Student: The target is the glutamate-rich protein GrpB: MKIQVVAYSNTWPAIYQNESEQISAILEDNLVAIHHIGSTSVPGLQAKPIIDIMPVVRNITAVDAHNNAFEKLGYECMGEFGMPGRRYFRKGSETRTHHIHIFEEANQVDITRHLAVRDYLRSHQDVADAYGELKAKLALEYPDDIDGYCDGKDAFVKEMEREAVRWRTNH

The starting binder is this nanobody: QLQLVESGGGLVQAGGSLRLSCTASGSADSMGWFRQGPGKEREFVAVIRWSDGRTYYVDSVKGRFTISRDNAKNTLYLQMNSLKSEDTAVYYCAAINFTIDYHIYWGKGTRVTVSS

Predicted structure:
Amino acid sequence: MKIQVVAYSNTWPAIYQNESEQISAILEDNLVAIHHIGSTSVPGLQAKPIIDIMPVVRNITAVDAHNNAFEKLGYECMGEFGMPGRRYFRKGSETRTHHIHIFEEANQVDITRHLAVRDYLRSHQDVADAYGELKAKLALEYPDDIDGYCDGKDAFVKEMEREAVRWRTNH
Amino acid sequence: QLQLVESGGGLVQAGGSLRLSCTASGSADSMGWFRQGPGKEREFVAVIRWSDGRTYYVDSVKGRFTISRDNAKNTLYLQMNSLKSEDTAVYYCAAINFTIDYHIYWGKGTRVTVSS
Repeated sequence: MKIQVVAYSNTWPAIYQNESEQISAILEDNLVAIHHIGSTSVPGLQAKPIIDIMPVVRNITAVDAHNNAFEKLGYECMGEFGMPGRRYFRKGSETRTHHIHIFEEANQVDITRHLAVRDYLRSHQDVADAYGELKAKLALEYPDDIDGYCDGKDAFVKEMEREAVRWRTNH
Repeated sequence: QLQLVESGGGLVQAGGSLRLSCTASGSADSMGWFRQGPGKEREFVAVIRWSDGRTYYVDSVKGRFTISRDNAKNTLYLQMNSLKSEDTAVYYCAAINFTIDYHIYWGKGTRVTVSS
């Protein structure tokens, strides 16, 4: 599949909101908070058009009782899929449209990383623009090579995450 | 580019053992094994967090499989004991970054066939 990085779409917040309402209905009283994360949560940021959603729950193992409900919404239930303490869901068989990353409230390290990067990019347009331009360039250089694309941005993403977390603790 | 080279697959009788190896050309936050059986989706098997060595397994392999690492050689191992026919699959080494763009780098896979 070709890697596509597109201009920010004004439809992404509404797509997030609609899906977040359905996810919230599934998780009921276990849900503490639900967030739009990832590049589509940053106005003006070029991104792959995949909506990343982060529910925060009281009890991560209780999420497993809802797998059938997530499947009826069109999600594949991936469990931890290599990231301990997460529940991962993905939607869109041929063209991915949504990812869900569920973390337990006590797992503040993972929650904070995602929120810090989102909030940092929302308030630092120069960094968001640089990141978007890098992604667009890499998508052109590596249109069929997801590993090459990810390698090309790895250093930038790691530094950006470090700065975002540092910024959050100082503000 | 991060490269992953698996070895150690083969044919083994049920009840037997195999040890898989995977050498990585770079670093990742976690490394692990996934597998894909005939006609099935790729599924998680085991992962080790590189920073502290914590391990996690899918329930169906707990007590039979052991994941381990050699940090100096940047090499991941999977010791598979008490093999069953349902363990027959292509086993993929995976390197996993926990950045906000979460990505799994995949090896080409090594085939394990468990005969009855």

Where do they meet?

Tutor: The site spans the target's loop from Glu80 to Arg86 and helical stretches around Arg113 and from Ile146 to Glu161. The nanobody engages it mainly through residues 96 to 106, in and beside CDR3, with framework residues also against the target loop. Numbering is sequential along each chain, not by an antibody scheme. All structures and outcomes here are computed, not measured.

Student: What does p.Ile96Leu do to the binder?

Tutor: It ranks better and becomes the running best. Either side chain rests against target Gly82, and some contacts elsewhere disappear, so the contacts don't explain the gain. Leucine, branching farther from the backbone, may fit the base of CDR3 more comfortably.

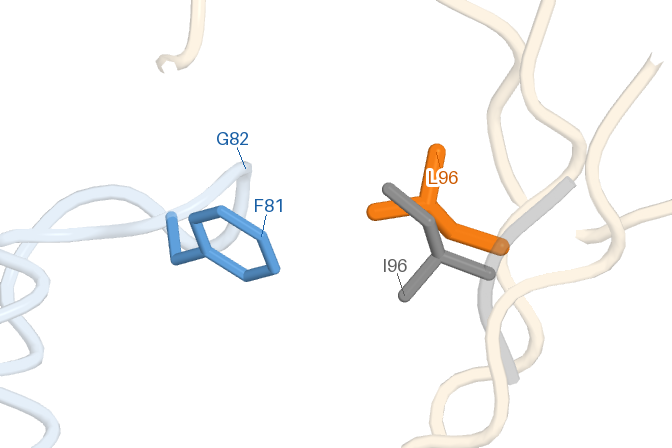
The p.Ile96Leu change beside target Phe81 and Gly82, with the old side chain gray, the new orange and target residues blue. The close-ups each come from a single predicted structure, whose polar contacts are dashed; a bond that most other predictions lack is treated as absent in the text.

Student: And p.Ile100Val?

Tutor: The modelled interaction gets much weaker. Ile100 lies against target His114 and Val117, whereas valine meets target Cys150 and Lys153 in a shifted pose, and binder Phe34 and Phe44 leave the target loop. The shorter side chain may anchor this design less securely.

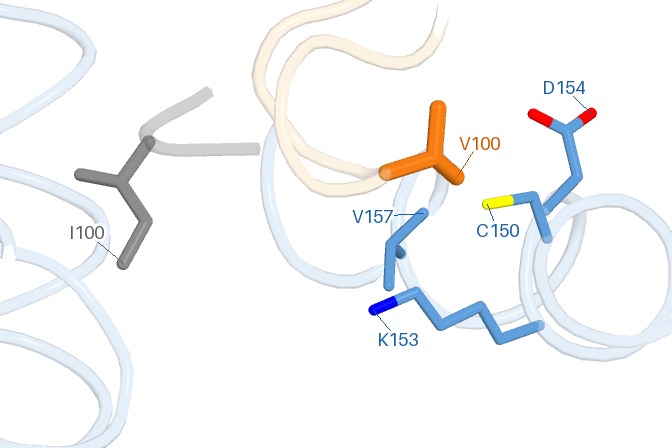
The p.Ile100Val change near target Cys150 and Lys153, with the old binder overlaid on the new pose.

Student: What about p.Ser30Ala with p.Phe98Tyr?

Tutor: This variant outperforms the running best in silico, and both changes carry forward. Binder position 30 has no lasting target contact either way. Tyr98 keeps phenylalanine's contact with target Met83 and its backbone hydrogen bond to target Arg113, while adding a bond to the target's Gly82 backbone, presumably through its hydroxyl. The binder's Ile100 backbone also gains a bond to target Glu161.

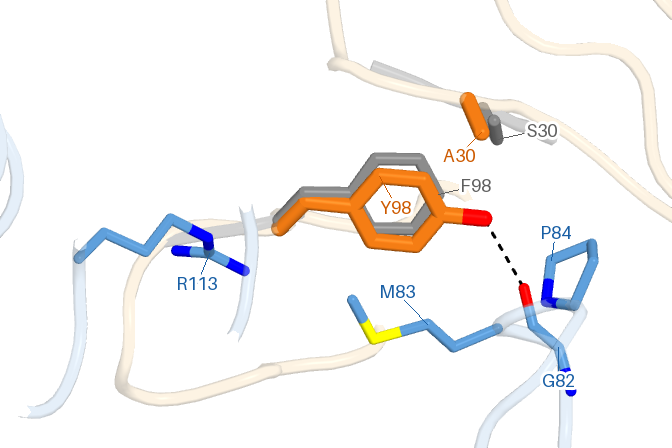
The p.Phe98Tyr and p.Ser30Ala changes, with target Gly82, Met83 and Arg113.

Student: How do p.Tyr98Thr and p.Tyr105Leu fare?

Tutor: They rank far worse, and the binder cannot be placed reliably. Tyr98's ring covered target Met83, while Tyr105 touched target Asp147 and hydrogen-bonded to target Asp151. Smaller side chains probably cannot replace them, though the blame can't be divided.

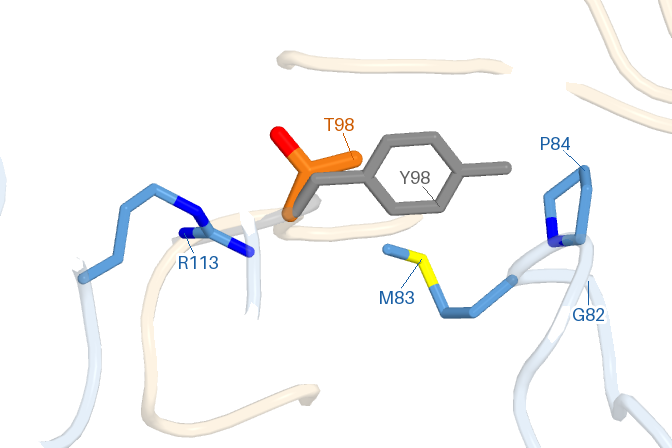
The p.Tyr98Thr change near target Gly82, Met83 and Arg113.

Student: And p.His103Trp with p.Tyr105Lys?

Tutor: Together they are expected to reduce affinity. His103 touches target Ile146 and Cys150 and bonds to target Asp147. Tryptophan keeps only Cys150 of these, reaching target Asp151 and bonding to target Asp154, which loses its bond with binder Asn97. Lys105 forms a salt bridge to target Asp151, but that apparently doesn't offset the disruption.

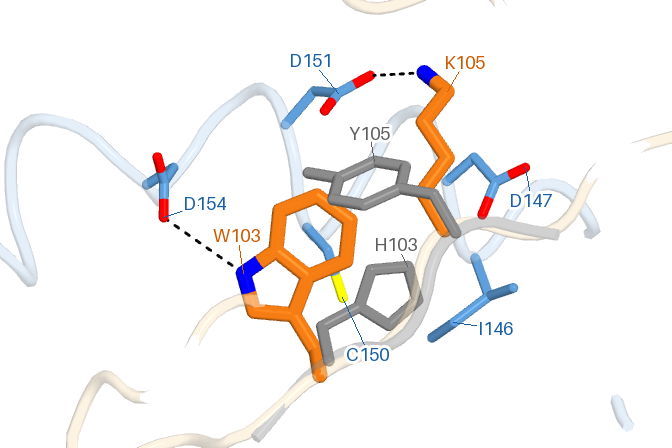
The p.His103Trp and p.Tyr105Lys changes, with target Asp147, Cys150, Asp151 and Asp154.

Student: What happens with p.Tyr56Leu and p.Ile104Tyr?

Tutor: The variant underperforms in silico. Leu56, in the framework, still touches target Pro84 and adds target Glu80. Tyr104 stays on target Phe81 and gains hydrogen bonds to its backbone and to target Arg86. However, binder Tyr102 loses a bond to target Arg113, which may matter more than the additions.

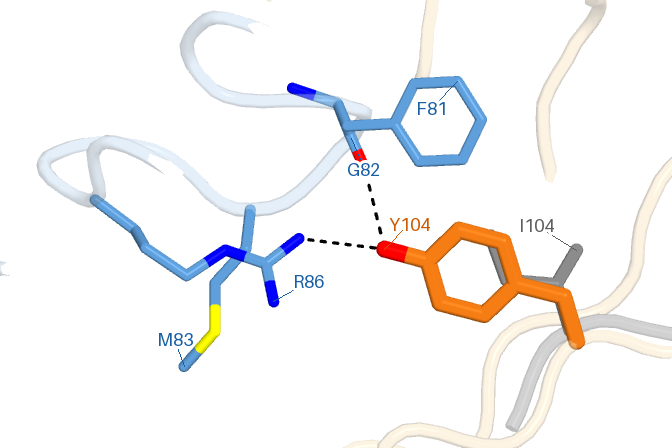
The p.Ile104Tyr change beside target Phe81 and Arg86.

Student: What about p.Tyr98Phe alone?

Tutor: This reversal is predicted to be harmful. The ring still meets target Met83, but the bond to the target's Gly82 backbone goes, as does binder Tyr102's bond to target Arg113. Since only the hydroxyl differs, this suggests it contributed to the earlier gain.

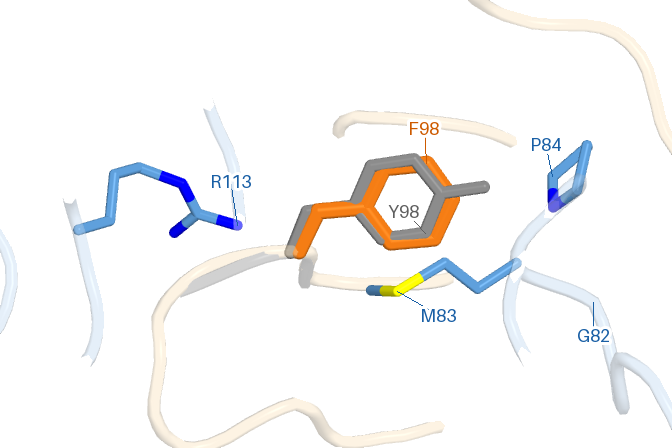
The p.Tyr98Phe change beside target Gly82, Met83 and Arg113.

Student: And p.Asn97Asp with p.Tyr98Gly?

Tutor: Predicted binding falls sharply, with no dependable pose. Asn97 hydrogen-bonded to target Asp154, which an aspartate would probably repel. Glycine removes the ring at binder position 98 and may loosen CDR3. Either could be responsible.

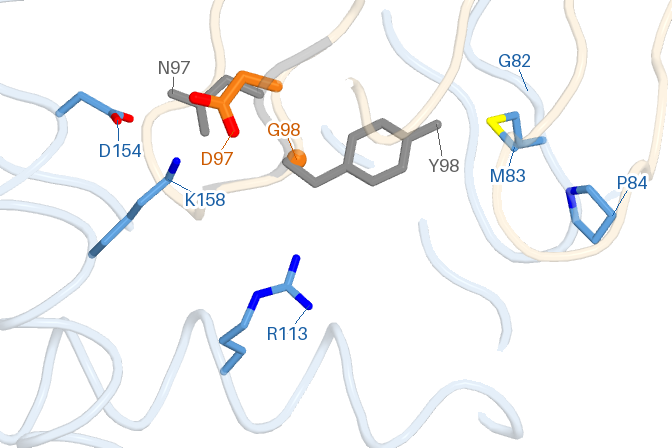
The p.Tyr98Gly and p.Asn97Asp changes, with target Met83, Arg113 and Asp154.

Student: How does p.Thr99Gln compare?

Tutor: It ranks worse. Both residues lie against target Val157 and Lys158, but the bonds from binder Ile100 to target Glu161 and from binder Tyr102 to target Arg113 vanish. The longer side chain may nudge its neighbours out of position.

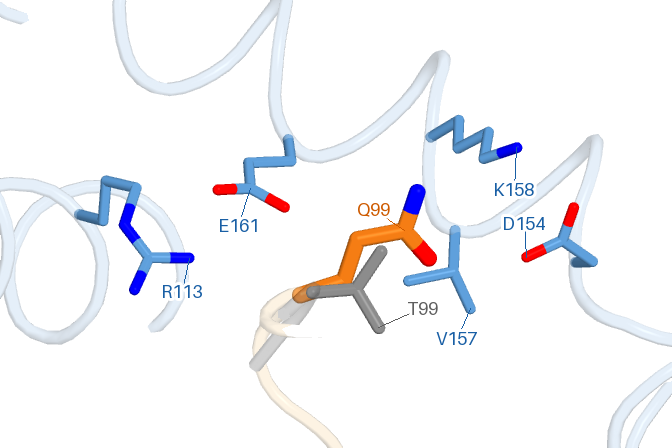
The p.Thr99Gln change near target Val157, Lys158 and Glu161.

Student: What of p.Ile100Asp with p.His103Trp?

Tutor: That pair is predicted to be very harmful and yields no trustworthy complex. Aspartate brings charge where isoleucine nestled against target His114 and Val117, which is probably costly. Tryptophan may add to the damage by giving up histidine's bond to target Asp147.

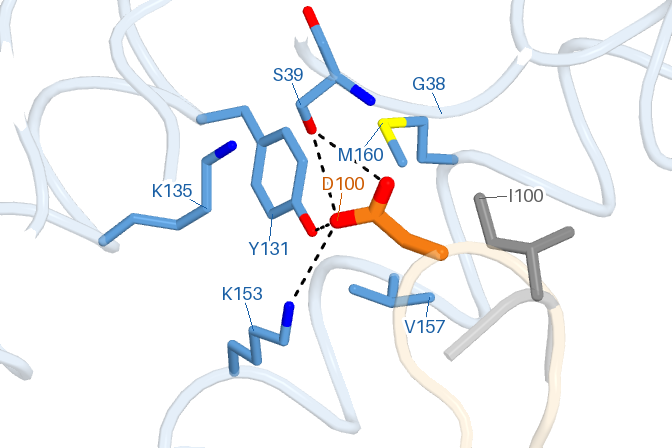
The p.Ile100Asp change, with target Tyr131, Lys153 and Val157.

Student: And p.Leu96Asp with p.Ile100Asp?

Tutor: This ranks far worse too, with the binder's placement uncertain. Hydrophobic residues that met target Gly82, His114 and Val117 become acidic. Stripping water from carboxylates is expensive, a plausible cause, although neither change is isolated.

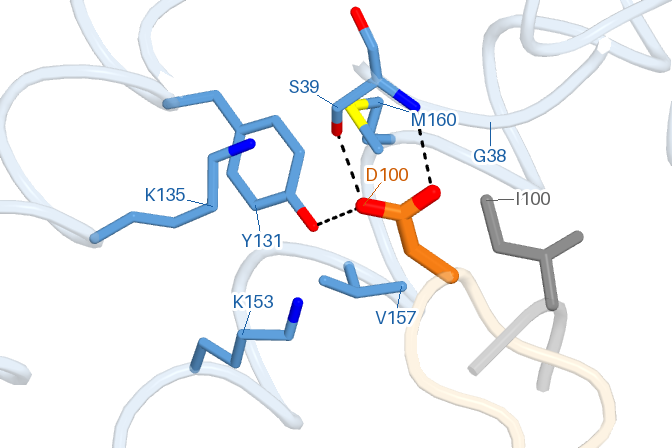
The p.Ile100Asp change, with target Tyr131, Val157 and Met160.

Student: What does p.Ile100Val do on the present running best?

Tutor: Here it is predicted to be harmless, ranking about the same, so isoleucine stays. Valine preserves the contacts with target His114 and Val117 and the backbone bond to target Glu161. The binder has acquired Ala30 and Tyr98 since the earlier valine variant, and perhaps now holds its pose well enough to tolerate a smaller residue.

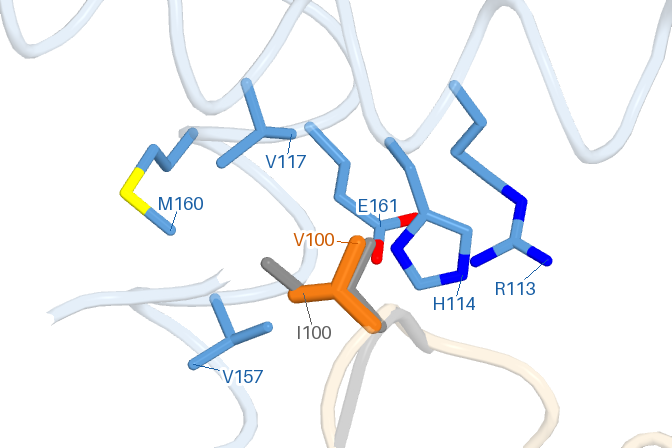
The p.Ile100Val change beside target His114, Val117 and Glu161.

Student: And p.Leu96Gln?

Tutor: It is expected to reduce affinity greatly, and no reliable pose emerges. Glutamine is close to leucine in size but polar, so the spot against target Gly82 seems to need a hydrophobic side chain.

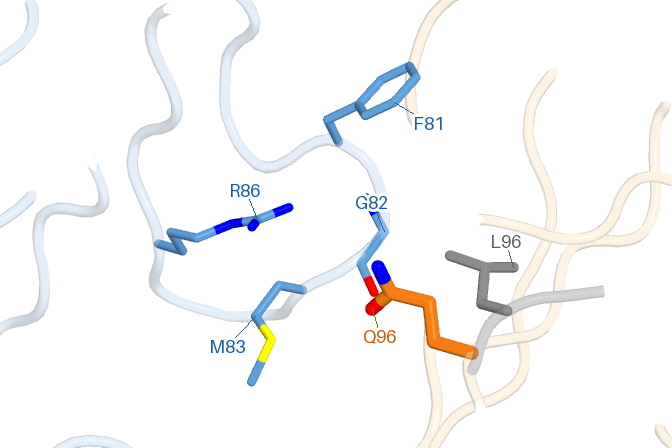
The p.Leu96Gln change near target Phe81, Gly82 and Met83.

Student: How about p.Ile100Met with p.Asp101Arg?

Tutor: The variant underperforms badly in silico, leaving the binding geometry unresolved. Asp101 formed a salt bridge with target Lys153, which arginine would probably repel. Flexible methionine may also fit target His114 and Val117 less well than isoleucine.

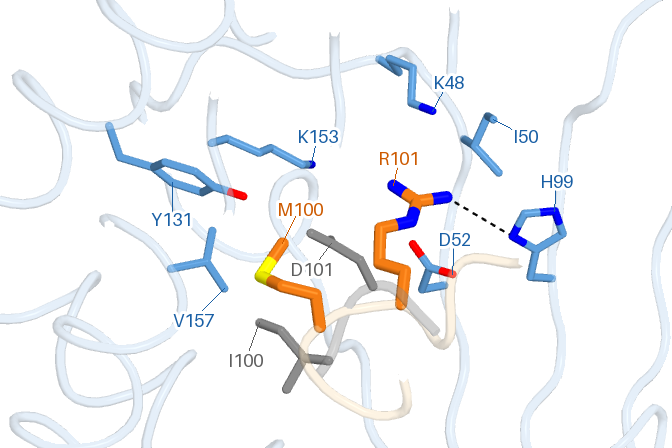
The p.Ile100Met and p.Asp101Arg changes, with target Tyr131, Lys153 and Val157.

Student: And p.Tyr98Phe with p.Ile100Val?

Tutor: The modelled interaction gets weaker. Valine retains isoleucine's contacts and also touches target Arg113, but the bonds from binder Tyr98 to target Gly82 and binder Tyr102 to target Arg113 are lost. Given how each change fares alone on this running best, the missing hydroxyl is the likelier cause.

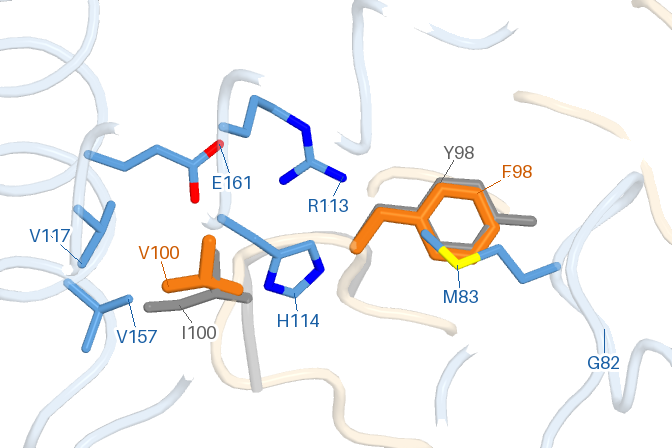
The p.Ile100Val and p.Tyr98Phe changes, with target Gly82, Met83, His114 and Val117.

Student: What does p.Tyr98Arg do?

Tutor: It ranks worse. The backbone bond to target Arg113 survives, but arginine neither covers target Met83 nor bonds to target Gly82. A long hydrogen-bond donor is apparently no substitute for a ring bearing one.

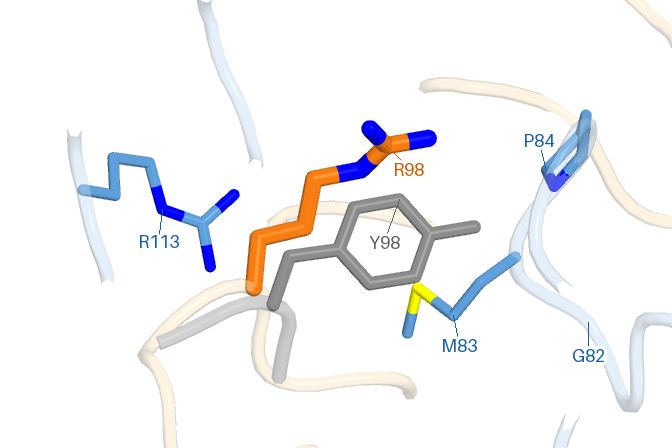
The p.Tyr98Arg change near target Gly82, Met83 and Arg113.

Student: And p.Leu96Ile with p.Tyr98Phe?

Tutor: Reversing both makes the modelled interaction far weaker. Ile96 still touches target Gly82 and Phe98 target Met83, but position 98 loses its bonds to target Gly82 and Arg113, and binder Tyr102 also lets go of that arginine. The drop exceeds that for p.Tyr98Phe alone, supporting leucine at 96.

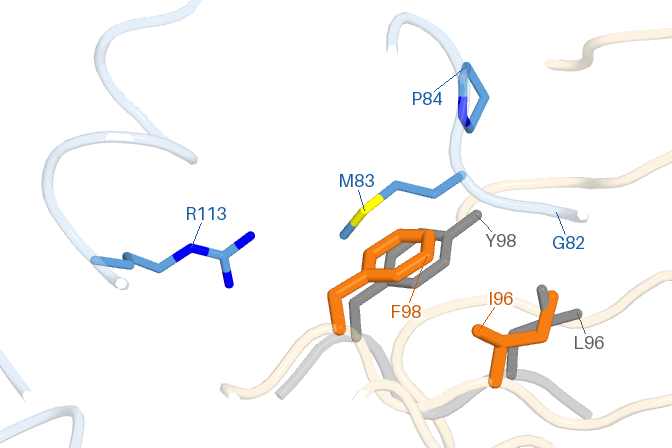
The p.Tyr98Phe and p.Leu96Ile changes, with target Gly82, Met83 and Arg113.

Student: What about p.Ala28Gly with p.Tyr56Trp?

Tutor: The pair is predicted to be helpful and joins the running best. Neither residue at binder position 28 makes a persistent target contact. Trp56 rests on target Pro84 as tyrosine did, and binder Phe44 gains contact with target Phe81. The broader ring may cover proline better, but glycine could contribute by reshaping CDR1.

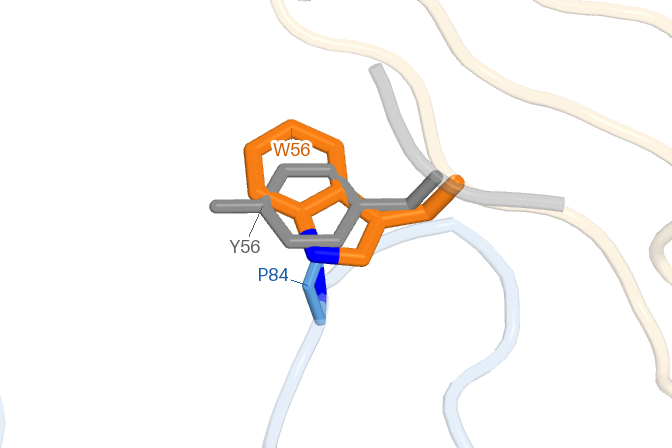
The p.Tyr56Trp change beside target Pro84.

Student: Which design is best overall?

Tutor: The one carrying p.Ala28Gly, p.Ser30Ala, p.Tyr56Trp, p.Ile96Leu and p.Phe98Tyr. It ranks far better than the start and has a confidently predicted interface. Its sequence is: QLQLVESGGGLVQAGGSLRLSCTASGSGDAMGWFRQGPGKEREFVAVIRWSDGRTWYVDSVKGRFTISRDNAKNTLYLQMNSLKSEDTAVYYCAALNYTIDYHIYWGKGTRVTVSS

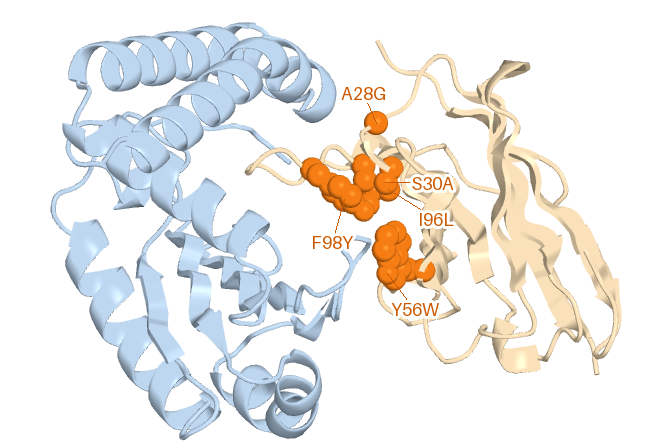
The final complex, with the target pale blue, the binder pale orange and side chains differing from the start as orange spheres.

Student: So what does this target want from a binder?

Tutor: The predictions favor hydrophobic cover for the target loop: Leu96 on target Gly82, and Phe34, Phe44, Ile104 and Trp106 around target Phe81. Position 98 does best with tyrosine, whose ring meets target Met83 while its hydroxyl reaches the loop's backbone. Trp56 on target Pro84 is favored, though only seen alongside binder Gly28.

Along the target helices, they favor a branched hydrophobic residue at binder position 100, most dependably isoleucine, and compact threonine at 99. Paired changes also suggest keeping binder Asn97, Asp101, His103 and Tyr105 as polar partners for target Asp154, Lys153, Asp147 and Asp151, respectively.

They disfavor polar residues at binder position 96, losing the ring or hydroxyl at 98 and, less certainly, charge at 100 or like charges facing target Asp154 and Lys153. Extra contacts alone don't ensure better predicted binding, particularly when binder Tyr102 loses its bond to target Arg113.